Interviewer: The target is a DUF1801 domain-containing protein from Methanobacteriales: MAERVKLDEYLGDYPRDIQILSRKLRDLILDIEPEFDEVIRWNNLTYGRGKMLMAIVIHKKHLNLEFANGRSLVESGFPLEGTGKNLRHLKILTEPDLESDLLRKIIKKIHRNRFK

The starting antibody Fv, numbered sequentially along each chain, is: VH: DVQLQESGPSLVKPSQTLSLTCSVTGDSVSSGFWSWIRKFPGNRLEYMGFVDYDGDSFYNPSLKSRISITRDTSKNQYYLDLNSVTTEDTATYYCANEEGDYWGQGTLVTVSA VL: DIVLTQSPATLSVTPGNSVSLSCRASQSILQALHWYQQKSHESPRLLIKYATRLESGIPSRFSGSGSGTDFTLSINSVETEDFGMYFCQQLFSKAETFGGGTKLEIK

Backbone model:
Amino acid sequence: MAERVKLDEYLGDYPRDIQILSRKLRDLILDIEPEFDEVIRWNNLTYGRGKMLMAIVIHKKHLNLEFANGRSLVESGFPLEGTGKNLRHLKILTEPDLESDLLRKIIKKIHRNRFK
Amino acid sequence: DVQLQESGPSLVKPSQTLSLTCSVTGDSVSSGFWSWIRKFPGNRLEYMGFVDYDGDSFYNPSLKSRISITRDTSKNQYYLDLNSVTTEDTATYYCANEEGDYWGQGTLVTVSA
Amino acid sequence: DIVLTQSPATLSVTPGNSVSLSCRASQSILQALHWYQQKSHESPRLLIKYATRLESGIPSRFSGSGSGTDFTLSINSVETEDFGMYFCQQLFSKAETFGGGTKLEIK
């Protein structure tokens, strides 16, 4: 069994809407990539295999899904935000943001790029 | 087969800048987070900081006015510069990836007049 | 700073017996804790990631437990190659810190 973060302990002080979004986004990531490690690092839910590939970063009113190699995703046409050389993110404000096929495609693309 | 190797002087005089190089093979310094750690006499370890995949750095607050961690992606190296050293900076210096599964062999740097 | 307190400072054990090493954090770090072994004249060797996750290539006699503030590294049936220093490290904060270490030595 893959070890998982105890989300109740991690999320316990955040607003309810943030907790719901975080659980749903985490479930989506692990549904697509069940072999990813899930850890708390630098106080963020962090996912990857060997290296950190993406992280759920909680902000006051939204989440960012951050991607370690986000520039290549933008070059592939994905609509990501960010001003760093490589770091990019997708902003998640509400539950409908989680239901697009686009988000699934991004997560699958990151796995392919990392392990090719 | 990721390998890290420290290089630089083994002796530095007080008030000078300690400069070390970490050479990385088997992975890219533009891919991931790369750290410096030191071990003092008496087995105390201190995390010094890292450089990230964007080339931005984080420094331990106790060192932030004296430390610089940079990289050169064309040489696949990253660097430690520690300014204004004293004898209290005598330590074995390690480079390591942030995940902690690859470390250099360590290099002892003595600060002495 | 998040302080990690390791105990005992020195632990003497006869090979074949089991031991437990303690790391206590000054605040909750959830499971953001690594364990390392360091033998004389060697670099640290990662044993356990994120409190409980055995690193690839590490013998199964090593295990980790704990969350929050209290963490334990267990070594079942200590072998002669296990003697050396053991350190915990927190990565909950970017200002990461190490514990003071536990020396495991032959009784």

Designer: Every structure and binding outcome here is computed, not measured.

Interviewer: What happens with E to A at VH position 99, T to R at VL 52 and F to G at VL 92?

Designer: Predicted binding is sharply reduced. VH E99 only grazes the target, but VL T52 hydrogen-bonds to target E3, and VL F92 rests on target I40 and N43 while pairing backbones with W42 and N43. Flexible glycine may loosen that pairing, though the mutant has no reliable placement to inspect.

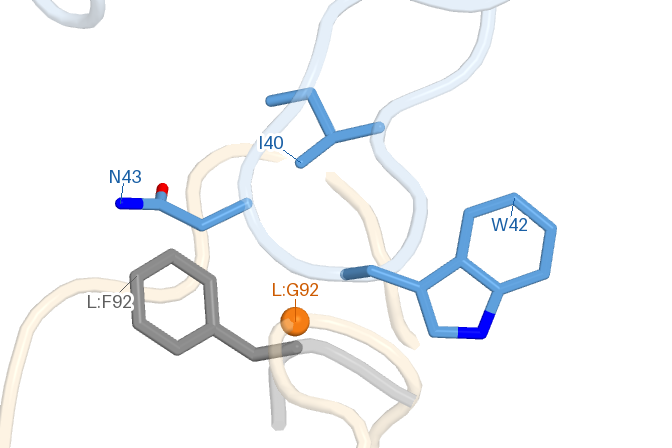
F to G at VL 92 near target I40, W42 and N43, with old side chains gray, new ones orange and target residues blue. Dashes in these pictures mark polar contacts in a single prediction; the discussion ignores those that don't recur across predictions.

Interviewer: And E to T at VH 98, F to L at VL 92 and E to F at VL 96?

Designer: This scores far below the incumbent, still the starting design. Threonine cannot keep VH E98's salt bridge to target R41, nor phenylalanine VL E96's hydrogen bond to target W42. Either loss could matter, but the mutant's position is uncertain.

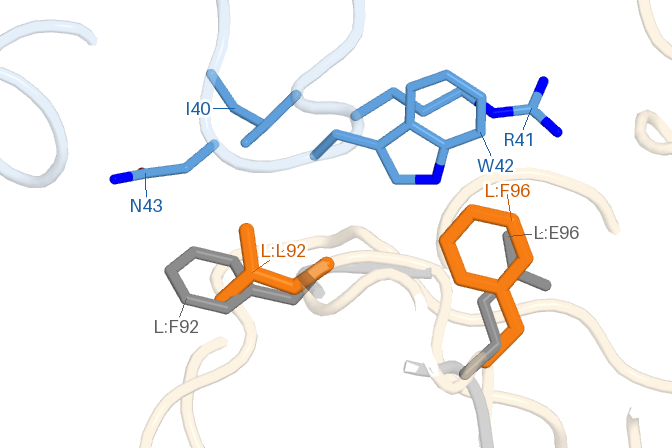
The VL 92 and 96 replacements, overlaid on the incumbent's pose, near target I40, R41, W42 and N43.

Interviewer: In VL, how about L to T at position 30, A to W at 32 and R to Y at 53?

Designer: The modelled interaction gets much weaker. VL L30 lies against target Y10 and I40, A32 skims I40, and R53 forms a salt bridge with target E3. Lost packing, crowding and lost charge are all plausible causes, with no dependable structure to separate them.

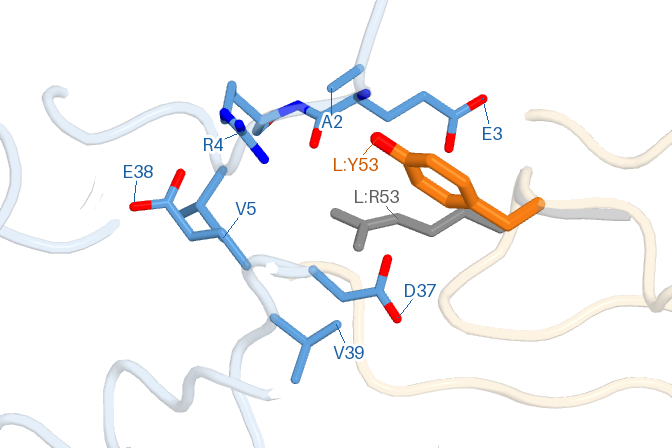
R to Y at VL 53, overlaid on the incumbent's pose, near target E3, D37 and E38.

Interviewer: In VH, S to K at position 31 and F to W at 33?

Designer: The mutant is less likely to bind, by the model, and its placement is unclear. VH S31 hydrogen-bonds to target K51, which another lysine might repel. VH F33 touches target W42 and M52, where tryptophan may fit awkwardly.

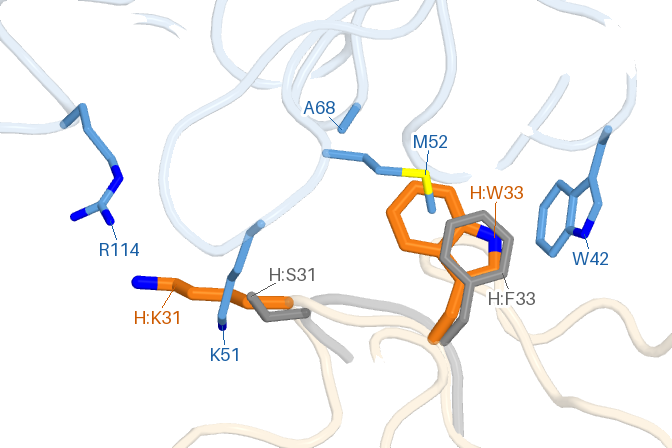
The VH 31 and 33 replacements near target W42, K51 and M52.

Interviewer: Y to H at VH 53, with A to M at VL 32 and Y to V at VL 50?

Designer: Predicted binding falls steeply. VH Y53 covers target A68 and L87, while VL Y50 contacts target V39 and hydrogen-bonds to R41. Both positions shrink while VL 32 grows; without a trustworthy pose, none takes the blame.

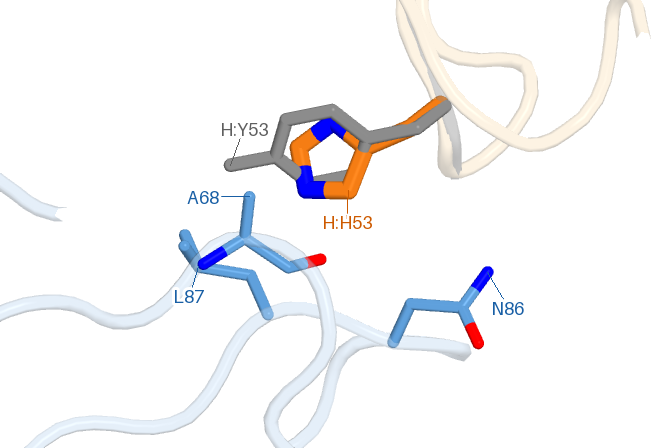
Y to H at VH 53, overlaid on the incumbent's pose, near target A68, N86 and L87.

Interviewer: Y to L at VH 53 alone?

Designer: It scores far below the incumbent, with no clear docking position. Leucine is hydrophobic and could keep the backbone hydrogen bond to target N86, so tyrosine's broad ring against target A68 and L87 probably matters.

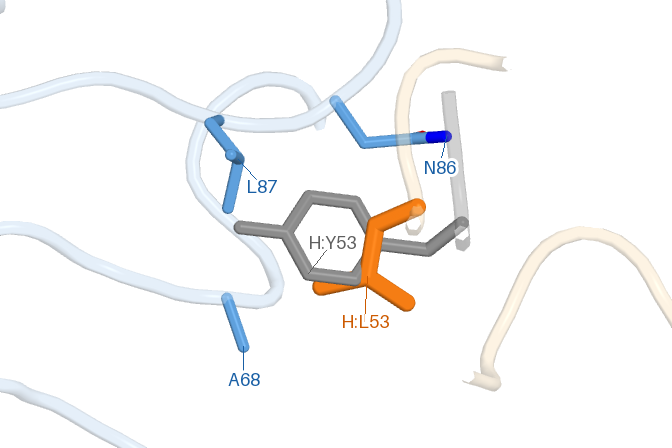
Y to L at VH 53 near target A68, N86 and L87.

Interviewer: S to I at VH 31, F to I at VH 33 and L to F at VL 91?

Designer: Predicted binding is improved, and this becomes the incumbent. VL F91 retains the backbone pairing with target W42 and adds packing against R41. VH I31 gives up the hydrogen bonds to target K51, and VH I33 keeps target W42 but loses M52. The new ring against arginine may outweigh those losses, though its effect isn't isolated.

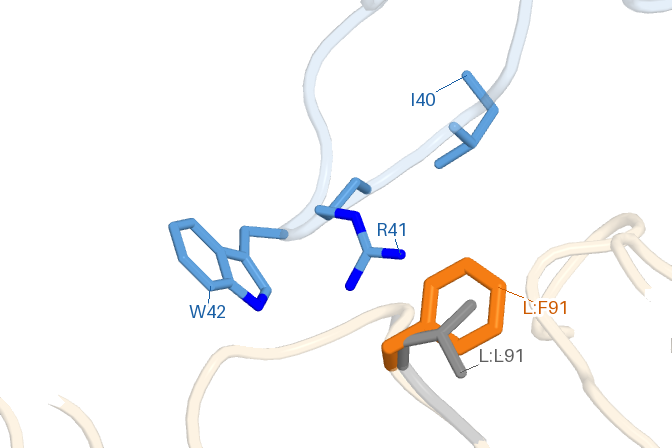
L to F at VL 91 near target I40, R41 and W42.

Interviewer: A to L at VL 32?

Designer: The model finds binding much less likely and cannot settle on a pose. The alanine sits beside target I40, apparently with little spare room. That fits the earlier tryptophan and methionine mutants too.

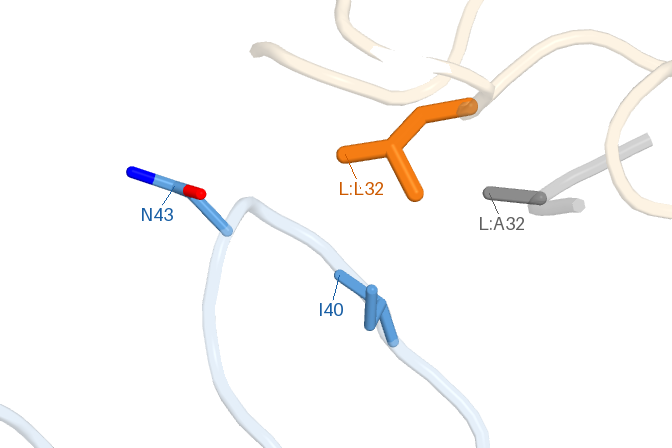
A to L at VL 32 near target I40 and N43.

Interviewer: I to Y at VH 33?

Designer: Predicted binding is essentially unchanged, so isoleucine stays. Both side chains lean on target W42. Elsewhere, VH I31 gains contact with target K51 while VH E98 loses its salt bridge to target R41, shifts that may cancel.

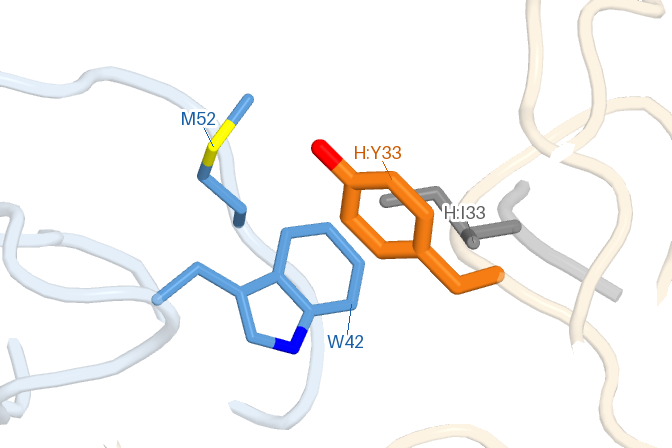
I to Y at VH 33 near target W42 and M52.

Interviewer: F to W at VL 92?

Designer: It scores about level with the incumbent and isn't kept. Tryptophan preserves the packing and backbone bonds along target I40, W42 and N43 and also reaches target Y10, without evident benefit.

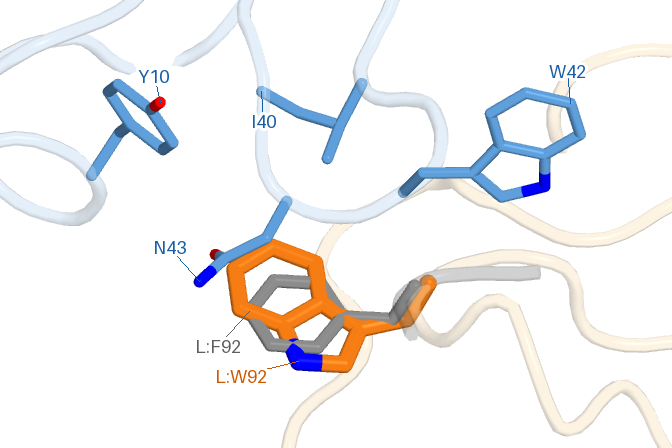
F to W at VL 92 near target Y10, I40, W42 and N43.

Interviewer: D to N at VH 54 and E to L at VL 96?

Designer: The modelled interaction gets weaker. Like aspartate, VH N54 bonds to the backbone of target K85, N86 and L87, but it lacks the charge. VL L96 loses the hydrogen bond to target W42 and hardly reaches it. That is the visible loss, though either replacement could contribute.

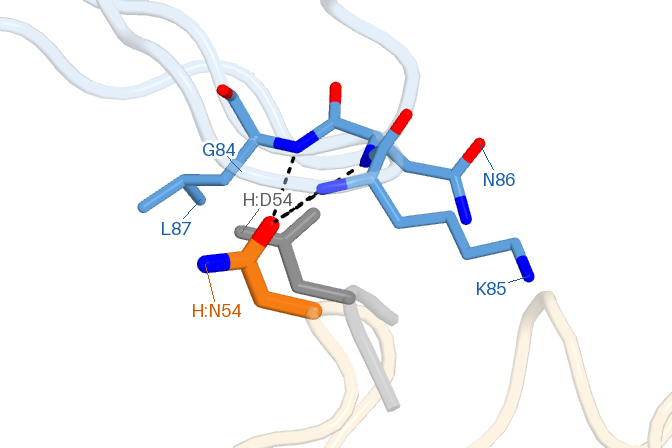
D to N at VH 54 near target G84, K85, N86 and L87.

Interviewer: Y to A at VH 53 and K to G at VL 94?

Designer: Predicted binding is greatly reduced, and the pose is unresolved. The replacements remove the ring on target A68 and the lysine lying along target W42, probably leaving both poorly covered.

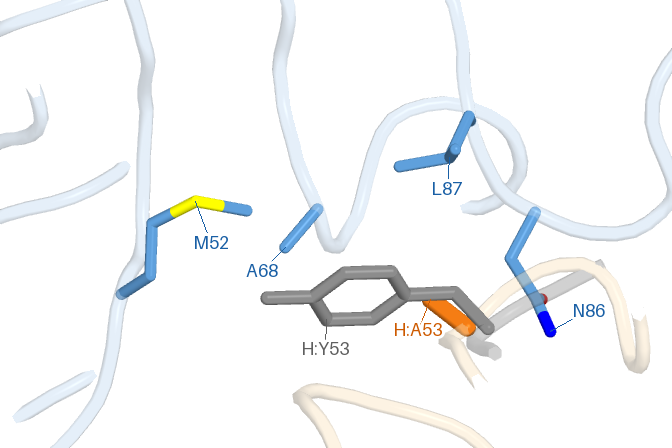
Y to A at VH 53 near target M52, A68, N86 and L87.

Interviewer: Q to N at VL 31?

Designer: This scores far above the incumbent and takes its place. Glutamine only brushes target E3, whereas asparagine hydrogen-bonds to the backbone of target E38 and I40 and nestles against V39. The shorter amide seems to match that strand's edge. VL S28 also gains a bond to target E9, while VL T52 and R53 lose hydrogen bonds to target E3.

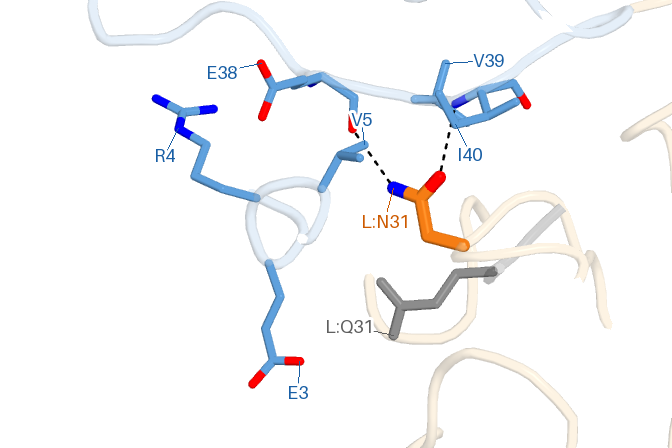
Q to N at VL 31 near target E3, E38, V39 and I40.

Interviewer: I to L at VH 31 and E to P at VL 96?

Designer: The mutant is far less likely to bind, by the model, and has no credible pose. VH I31 scarcely meets target N69, so I suspect the proline, which removes the hydrogen bond to target W42 and may distort its own loop.

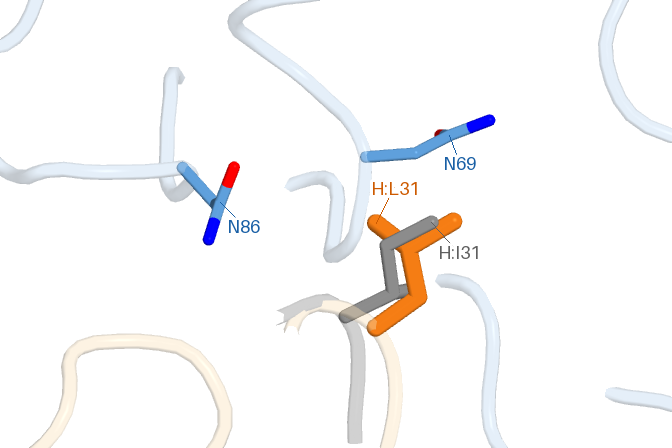
I to L at VH 31 near target N69 and N86.

Interviewer: Y to S at VH 53, S to G at VL 28 and N to L at VL 31?

Designer: The modelled interaction weakens greatly, leaving the placement in doubt. The ring on target A68 and L87 disappears, along with the side chains that bond to target E9 and the backbone of E38 and I40. Any of these could be responsible.

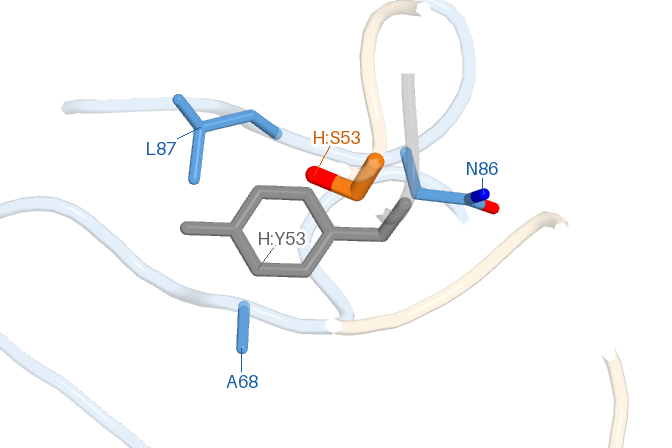
Y to S at VH 53 near target A68, N86 and L87.

Interviewer: S to N at VH 30 and F to K at VL 92?

Designer: Predicted binding is improved, giving a new incumbent. VH N30 keeps serine's backbone bond to target N86 and adds hydrogen bonds to K85 and N86. VL K92 preserves the backbone pairing and the packing on target I40, and adds a hydrogen bond to N43. Both plausibly help, despite some contacts lost elsewhere.

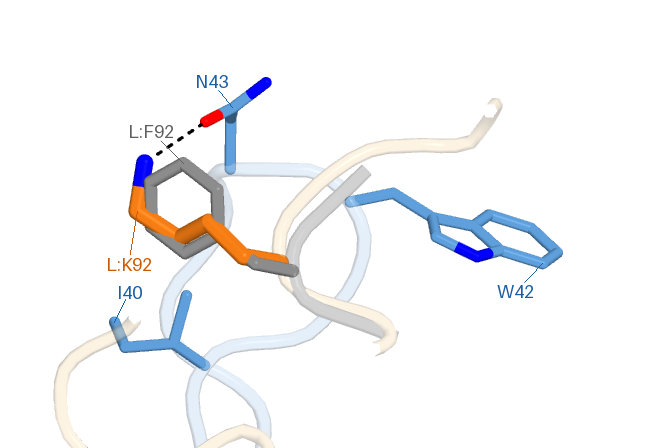
F to K at VL 92 near target I40, W42 and N43.

Interviewer: Which design is best overall?

Designer: That one, which scores far above the start and has a confidently predicted interface. It carries VH N30, I31 and I33, and VL N31, F91 and K92: VH: DVQLQESGPSLVKPSQTLSLTCSVTGDSVNIGIWSWIRKFPGNRLEYMGFVDYDGDSFYNPSLKSRISITRDTSKNQYYLDLNSVTTEDTATYYCANEEGDYWGQGTLVTVSA VL: DIVLTQSPATLSVTPGNSVSLSCRASQSILNALHWYQQKSHESPRLLIKYATRLESGIPSRFSGSGSGTDFTLSINSVETEDFGMYFCQQFKSKAETFGGGTKLEIK

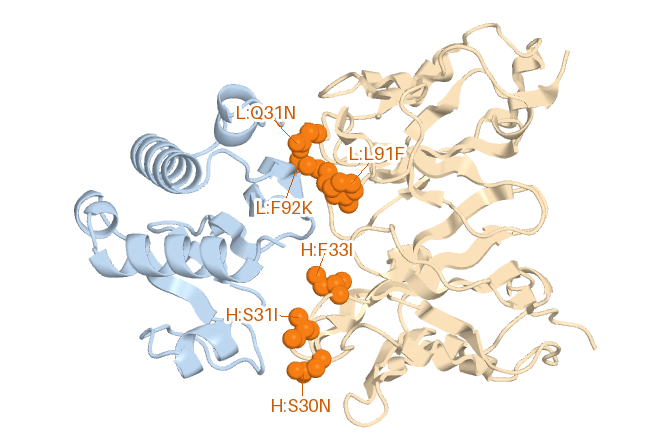
The final complex, with the target pale blue, the binder pale orange and changed side chains as orange spheres.

Interviewer: What does this target want from a binder?

Designer: The predictions favor hydrogen bonds to the target's backbone from E38 to N43, supplied by asparagine at VL 31 and the backbone of VL 91 and 92. The side chain at VL 92 needn't be aromatic, since tryptophan and lysine both fit. Target R41 is met by VL F91 and the acidic VH E98 and E99. Target W42 is surrounded by VH I33, VH F50 and VL K94, with a hydrogen bond from VL E96.

At the target's loop from G84 to L87, the model favors tyrosine at VH 53, flanked by polar VH N30 and D54. It argues against smaller side chains at VH 53 and bulk at VL 32 and, less certainly, against losing the glutamate at VL 96.